The target is an RNA-binding protein from Thermosphaera aggregans.

Target sequence: MKKLGRVEQVTRDGNLVISCETPDAPRIIGLSVYDEEMRRIGRIVDLIGRVEEPRAVVKLENPEIASTIKPGTLYYYKPVSEGKPRRGRRGGRR

Starting minibinder: QDLFEKYKNTKFYVRAGGKTIPINLKDLKFSKEEKRRIIEYFEKNKDIYPEDSKEFYEALKEKLEQ

The predicted pose of the binder on its target:
Amino acid sequence: MKKLGRVEQVTRDGNLVISCETPDAPRIIGLSVYDEEMRRIGRIVDLIGRVEEPRAVVKLENPEIASTIKPGTLYYYKPVSEGKPRRGRRGGRR
Amino acid sequence: QDLFEKYKNTKFYVRAGGKTIPINLKDLKFSKEEKRRIIEYFEKNKDIYPEDSKEFYEALKEKLEQ
Repeated sequence: MKKLGRVEQVTRDGNLVISCETPDAPRIIGLSVYDEEMRRIGRIVDLIGRVEEPRAVVKLENPEIASTIKPGTLYYYKPVSEGKPRRGRRGGRR
Repeated sequence: QDLFEKYKNTKFYVRAGGKTIPINLKDLKFSKEEKRRIIEYFEKNKDIYPEDSKEFYEALKEKLEQ
């Protein structure tokens, strides 16, 4: 697990805006996001902001938990070993 | 006040044509359609952007119109 960053903002739509220090560029878009207990809480759907100080936009799997998430909470992602997010594309694997 | 000068050496992520790319105000290479889509995406999602991103997009709009 690598650190994604800390929550800056929780939106009304059940998204998180997470401040990242040094992301693995846009390649983390589509990856799952995990809490300290290694539970999957959602997915990175975009990067915004400065390239040197980006924010990851995370869509929560269960938007209802948004009200329990405090700013400053640290979240995680798994380093990309295949480089393929989950999508319906056929690349001869799966 | 001069947002170009403020951000001319700073790259920002933008959503263009379904992909997220880093861009710089000094080296913009977008089709007319891409320019419109970039602005539309930002306006639709403006509430999630930090203030420096909003200022960057103001400068971007000016450059794209010229």

Every structure and outcome here is a computational prediction, and none has been tested by experiment.

The first mutant is Y49F/S53E. Binder Y49, in a loop, rests against target I48, while S53, in the third helix, only grazes target G49. Predicted target binding is diminished. F49 keeps the I48 contact, and E53 forms salt bridges with target R50 and R55 and a hydrogen bond to the R50 backbone. These attractive-looking additions do not explain the decline. Losing the tyrosine hydroxyl or burying a charge may cost more than they return, but the pair cannot tell us which. The starting design remains the incumbent, the best so far.

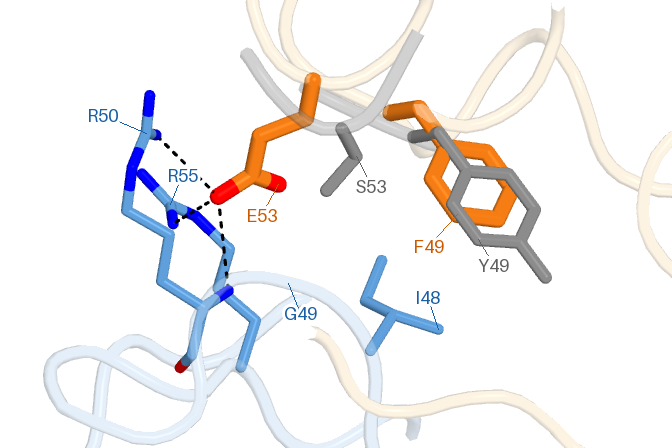
Y49F/S53E beside target I48, G49, R50 and R55, with old side chains in gray, new ones in orange and target residues in blue. The close-ups each come from a single predicted structure, whose polar contacts are dashed; a bond that most other predictions lack is treated as absent in the text.

R15E/P22W alters the binder's first and second strands, where R15 brushes target V45 and D46, and P22 brushes target V51. With these mutations, the predicted affinity falls. W22 now lies against V51, while E15 keeps only a faint contact with D46. Bringing an acid near an aspartate could be unfavorable, as could removing a proline that shapes the strand.

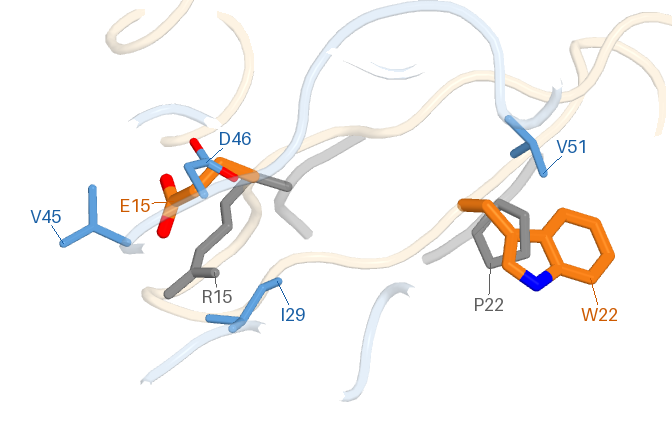
R15E/P22W with target I29, V45, D46 and V51.

Next comes Y13D/Y49V. Binder Y13, in the first strand, nestles among target P26, L47, I48, V51 and P54 and shares a backbone hydrogen bond with G49; binder Y49 leans on target I48. Should the binder carry both mutations, its affinity is expected to fall steeply. No reliable bound arrangement emerges. An aspartate is a poor chemical match for the hydrophobic surface around position 13, although shrinking position 49 may share the blame.

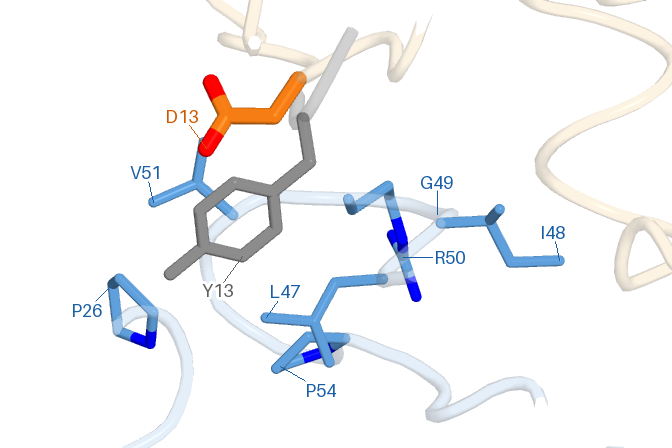
Y13D among target P26, L47, I48, G49, R50, V51 and P54.

K11L changes a binder loop residue that touches target V51 and makes a backbone-to-backbone hydrogen bond with it. Against the incumbent, this mutant's predicted affinity is similar. L11 keeps both interactions. A main-chain bond needs no particular side chain, which probably explains the tolerance, and the lysine stays.

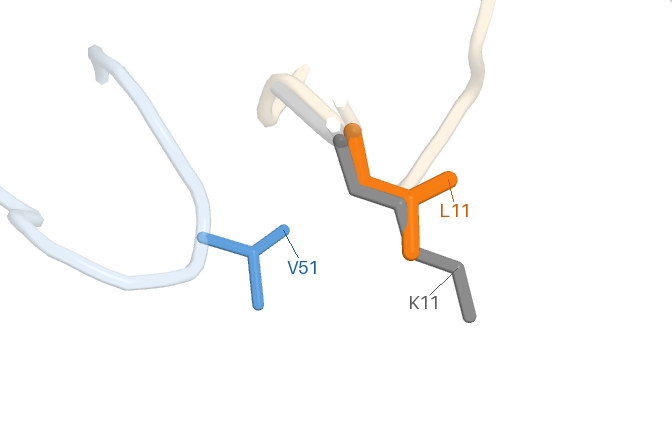
K11L next to target V51.

In D47E/E65N, binder D47, in the second helix, just reaches target Q9, and E65, in the third, has no lasting contact with the target. The prediction is a better binder. E47 still only skims Q9 and N65 stays clear, so the contacts offer no explanation. Glutamate suits a helix better than aspartate does, which might help, but neither mutation is isolated. Both pass into the new incumbent.

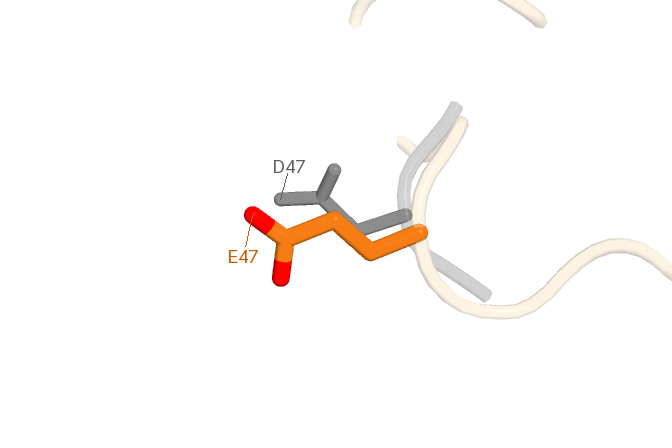
D47E, with no target residue near enough to draw.

Y49L/S53R replaces the binder tyrosine that sits on target I48 and the serine at the edge of target G49. The mutant's computed binding is greatly diminished, and it settles into no dependable position on the target. An arginine at 53 could be repelled by target R50 and R55, which glutamate reached from the same place, and leucine may be a poor substitute for the ring at 49.

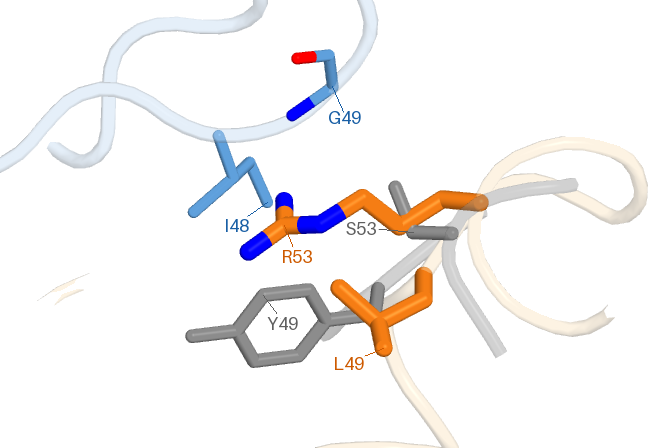
Y49L/S53R with target I48 and G49.

T10I/T20V removes two binder hydroxyls. T10, in a loop, lies against target R50, while T20, in the second strand, contacts target I29 and L47 and hydrogen-bonds to D46. With this pair, the predicted affinity stays about where it was. I10 still meets R50, but V20 retains only I29. Meanwhile, binder R15 gains a hydrogen bond to the target V45 backbone and binder Y41 moves against D46, perhaps offsetting the losses. The incumbent is unchanged.

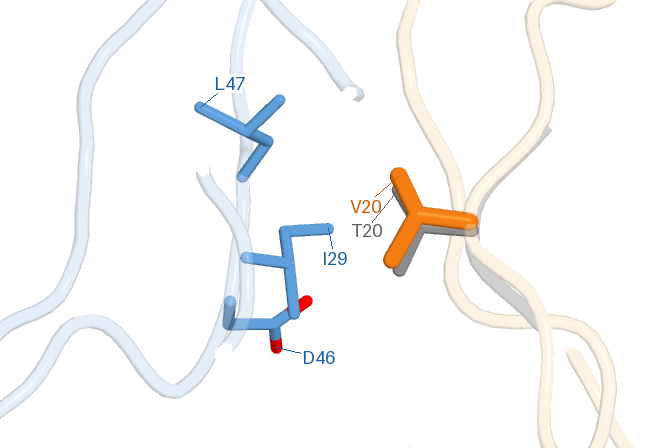
T20V near target I29, D46 and L47.

Y49L now appears alone, again replacing the binder ring that covers target I48. Should the binder carry it, its affinity is predicted to fall. L49 makes no persistent contact, and the neighboring binder I48 loses its hold on target V57. Hydrophobicity alone is evidently not enough here. Because Y49L/S53R fares much worse on the same incumbent, the arginine probably adds damage of its own.

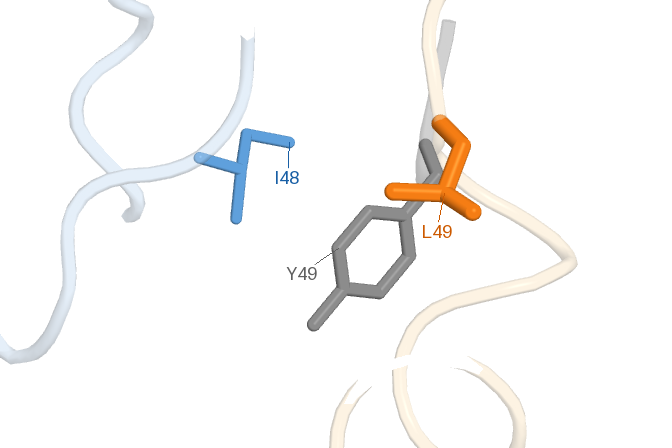
Y49L beside target I48.

P22L/Y41M changes the binder proline that skims target V51 and a second-helix tyrosine that hydrogen-bonds to target D46. Its computed affinity is lower than the incumbent's. L22 settles onto V51, but M41, lacking a hydroxyl, no longer engages the target, and binder I48 slips off target V57. The lost hydrogen bond is a plausible cause, though this is also the second mutant to replace P22 and decline.

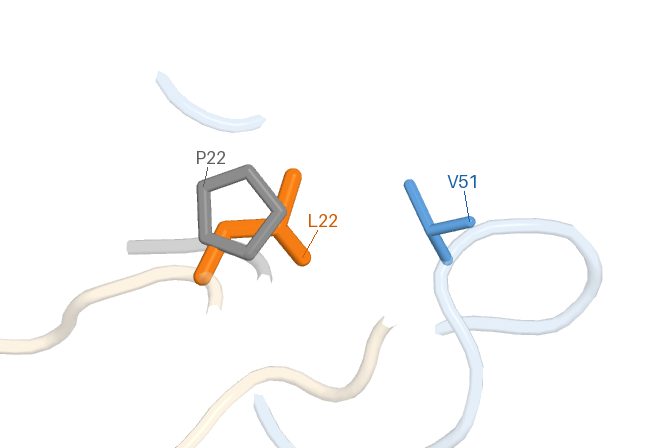
P22L next to target V51.

F12L acts in the binder's first strand, where the phenylalanine lies over target G49 and R50. The model predicts a much worse binder. L12 keeps R50 but loses G49. Glycine leaves the target's backbone exposed, and a flat ring can probably cover that backbone and the adjacent arginine in a way a branched side chain cannot.

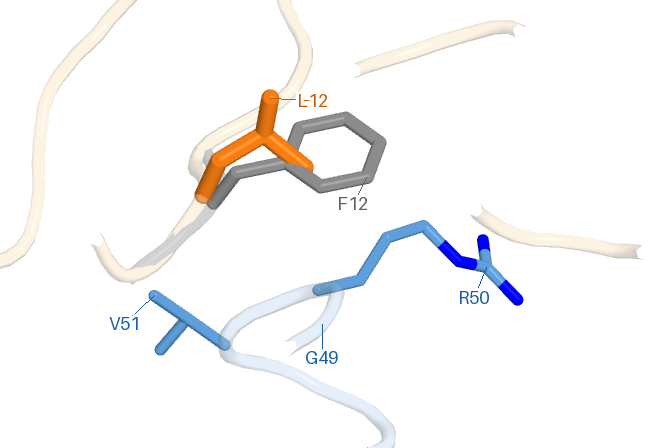
F12L with target G49, R50 and V51.

K11E/I48R reverses the charge of the binder residue paired with target V51 and replaces a second-helix isoleucine that touches target V17, I48 and V57. The mutant's predicted binding is enhanced. E11 keeps the V51 interactions, and R48 holds on to V57, gives up the other hydrophobic contacts and gains a backbone hydrogen bond with target Q9. Binder E47 also engages, hydrogen-bonding with Q9 and the backbone of target R12 and resting on target T11. This polar network may account for the gain, as may an acid at 11 facing an arginine-rich target. Neither mutation can take sole credit, and both join the incumbent.

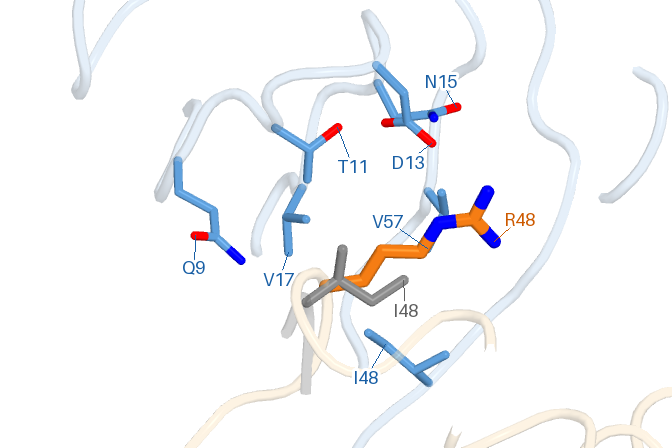
I48R among target Q9, T11, D13, N15, V17, I48 and V57.

P50E replaces a binder loop proline that leans on target R55. With it, the modelled affinity stays roughly level. E50 loses the R55 contact and sits close to target E8, a like charge. That this costs so little suggests the position contributes only modestly. The proline is retained.

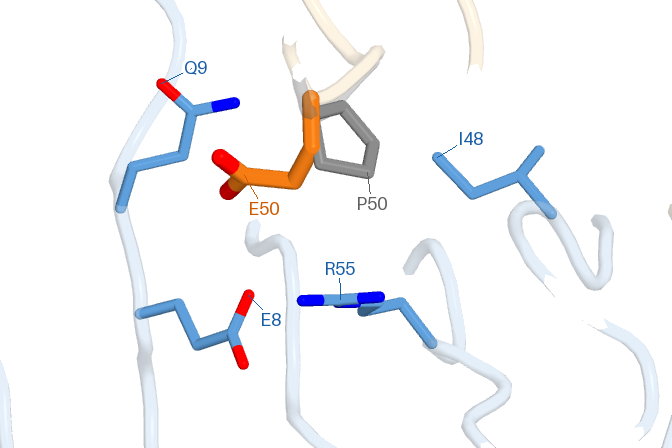
P50E with target E8, Q9, I48 and R55.

K19R/P50E repeats that replacement of the proline on target R55 and also changes binder K19, a second-strand residue with no stable target contact. Should the binder carry both, its affinity is expected to hold about steady. R19 stays out of the interface, while E50 this time touches R55 and forms a salt bridge with it, still near target E8. Attraction and repulsion may cancel, though similar outcomes with and without the bridge suggest it is worth little. Neither mutation is kept.

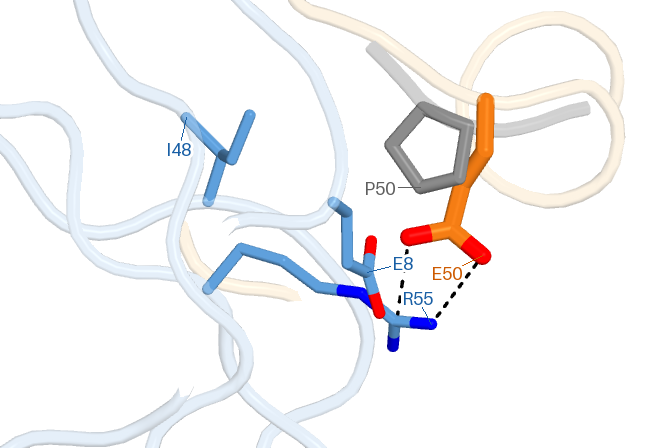
P50E beside target E8, I48 and R55.

K35M falls in the binder's second helix, at a lysine that makes no sustained contact with the target. Relative to the incumbent, predicted affinity is higher. M35 makes none either, so any benefit is presumably indirect. Methionine might steady the binder's fold, or one less positive charge might suit this basic target. The mutation is carried forward.

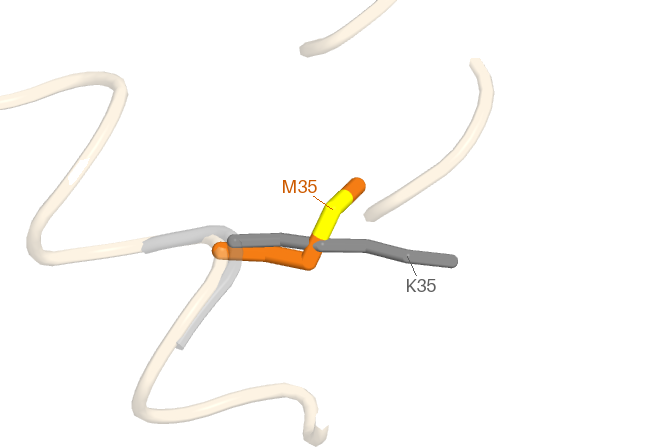
K35M, with no target residue close enough to show.

T10Y puts a ring in place of the binder threonine that rests on target R50. The prediction is essentially no change in binding. Y10 also rests on R50, but binder D52 loses its salt bridge to that arginine, so one interaction may simply replace another. Together with the earlier isoleucine, this suggests a permissive position, and T10 stays.

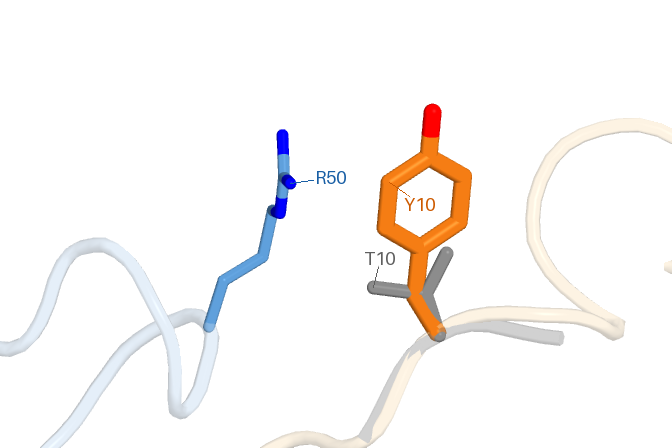
T10Y next to target R50.

F12I returns to the binder phenylalanine that spans target G49 and R50. The mutant's predicted binding is diminished. I12 still touches both, yet touching the same residues need not mean fitting them as well. Both aliphatic replacements fall short, which supports a need for the broad aromatic face.

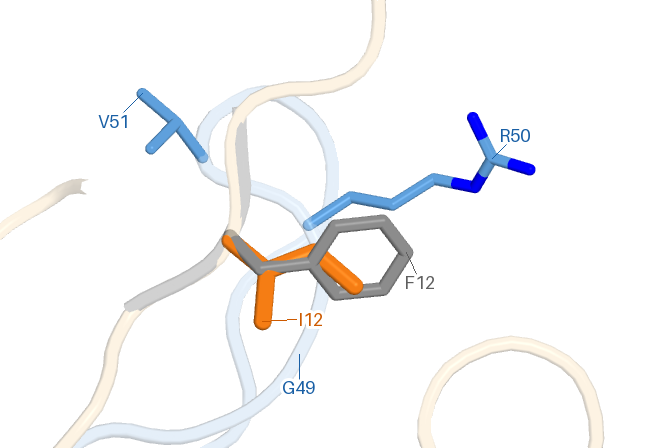
F12I with target G49, R50 and V51.

Y49N puts a small polar side chain in place of the binder tyrosine on target I48. With it, the computed affinity falls. N49 hardly reaches that isoleucine, and although binder R48 now contacts it, this does not make up the difference. Asparagine is probably too short and polar to cover the hydrophobic spot.

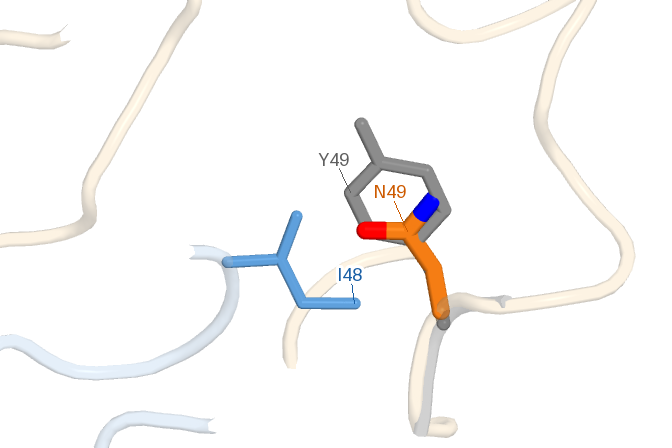
Y49N beside target I48.

Y49R offers target I48 a long, charged side chain instead of the same binder tyrosine. Should the binder carry it, its affinity is predicted to fall sharply. R49 does lie against the isoleucine, but binder E47 loses its contacts with target T11 and R12, including the hydrogen bond to the R12 backbone. Position 49 seems to help hold the neighboring helix in place, and a positive charge near target R55 may be a further burden.

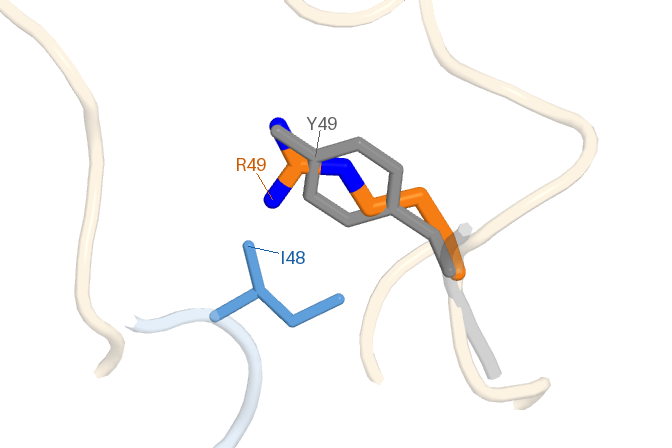
Y49R against target I48.

The best design overall is therefore the incumbent carrying K11E/K35M/D47E/I48R/E65N. It is predicted to bind far better than the starting design, and its interface is modelled with confidence.

Final minibinder: QDLFEKYKNTEFYVRAGGKTIPINLKDLKFSKEEMRRIIEYFEKNKERYPEDSKEFYEALKEKLNQ

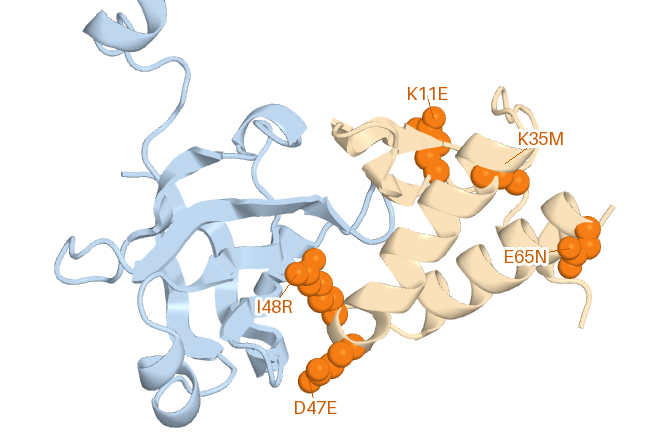
The whole final complex, with the target in pale blue, the binder in pale orange and side chains that differ from the start as orange spheres.

The predictions favor a binder that lays a strand along target L47 to V51, with backbone hydrogen bonds from binder positions 11 and 13, and covers that stretch with aromatic rings. Binder position 12 prefers phenylalanine over target G49 and R50. Position 49 prefers tyrosine on target I48, since every mutant that replaces it does worse. Y13 fills the hydrophobic patch of target L47, I48, V51 and P54 and looks worth keeping, although it is only changed in a pair.

Around this core, the predictions favor polar partners. Binder E47 and R48 engage target Q9, with E47 also reaching T11 and forming a salt bridge with R12, and R48 resting on V57. Binder T20 and Y41 offer hydroxyls to target D46, though the one at 20 appears dispensable, and binder D52 pairs with target R50. Side chains at binder positions 10, 11 and 50 have more freedom, and methionine at 35 helps from outside the interface.

The changes to avoid are aliphatic side chains at binder position 12, loss of the tyrosine at 49, arginine at 53 and probably an acid at 13. An extra salt bridge or hydrophobic contact at the rim is no guarantee of better predicted binding, least of all when it comes at the expense of these rings.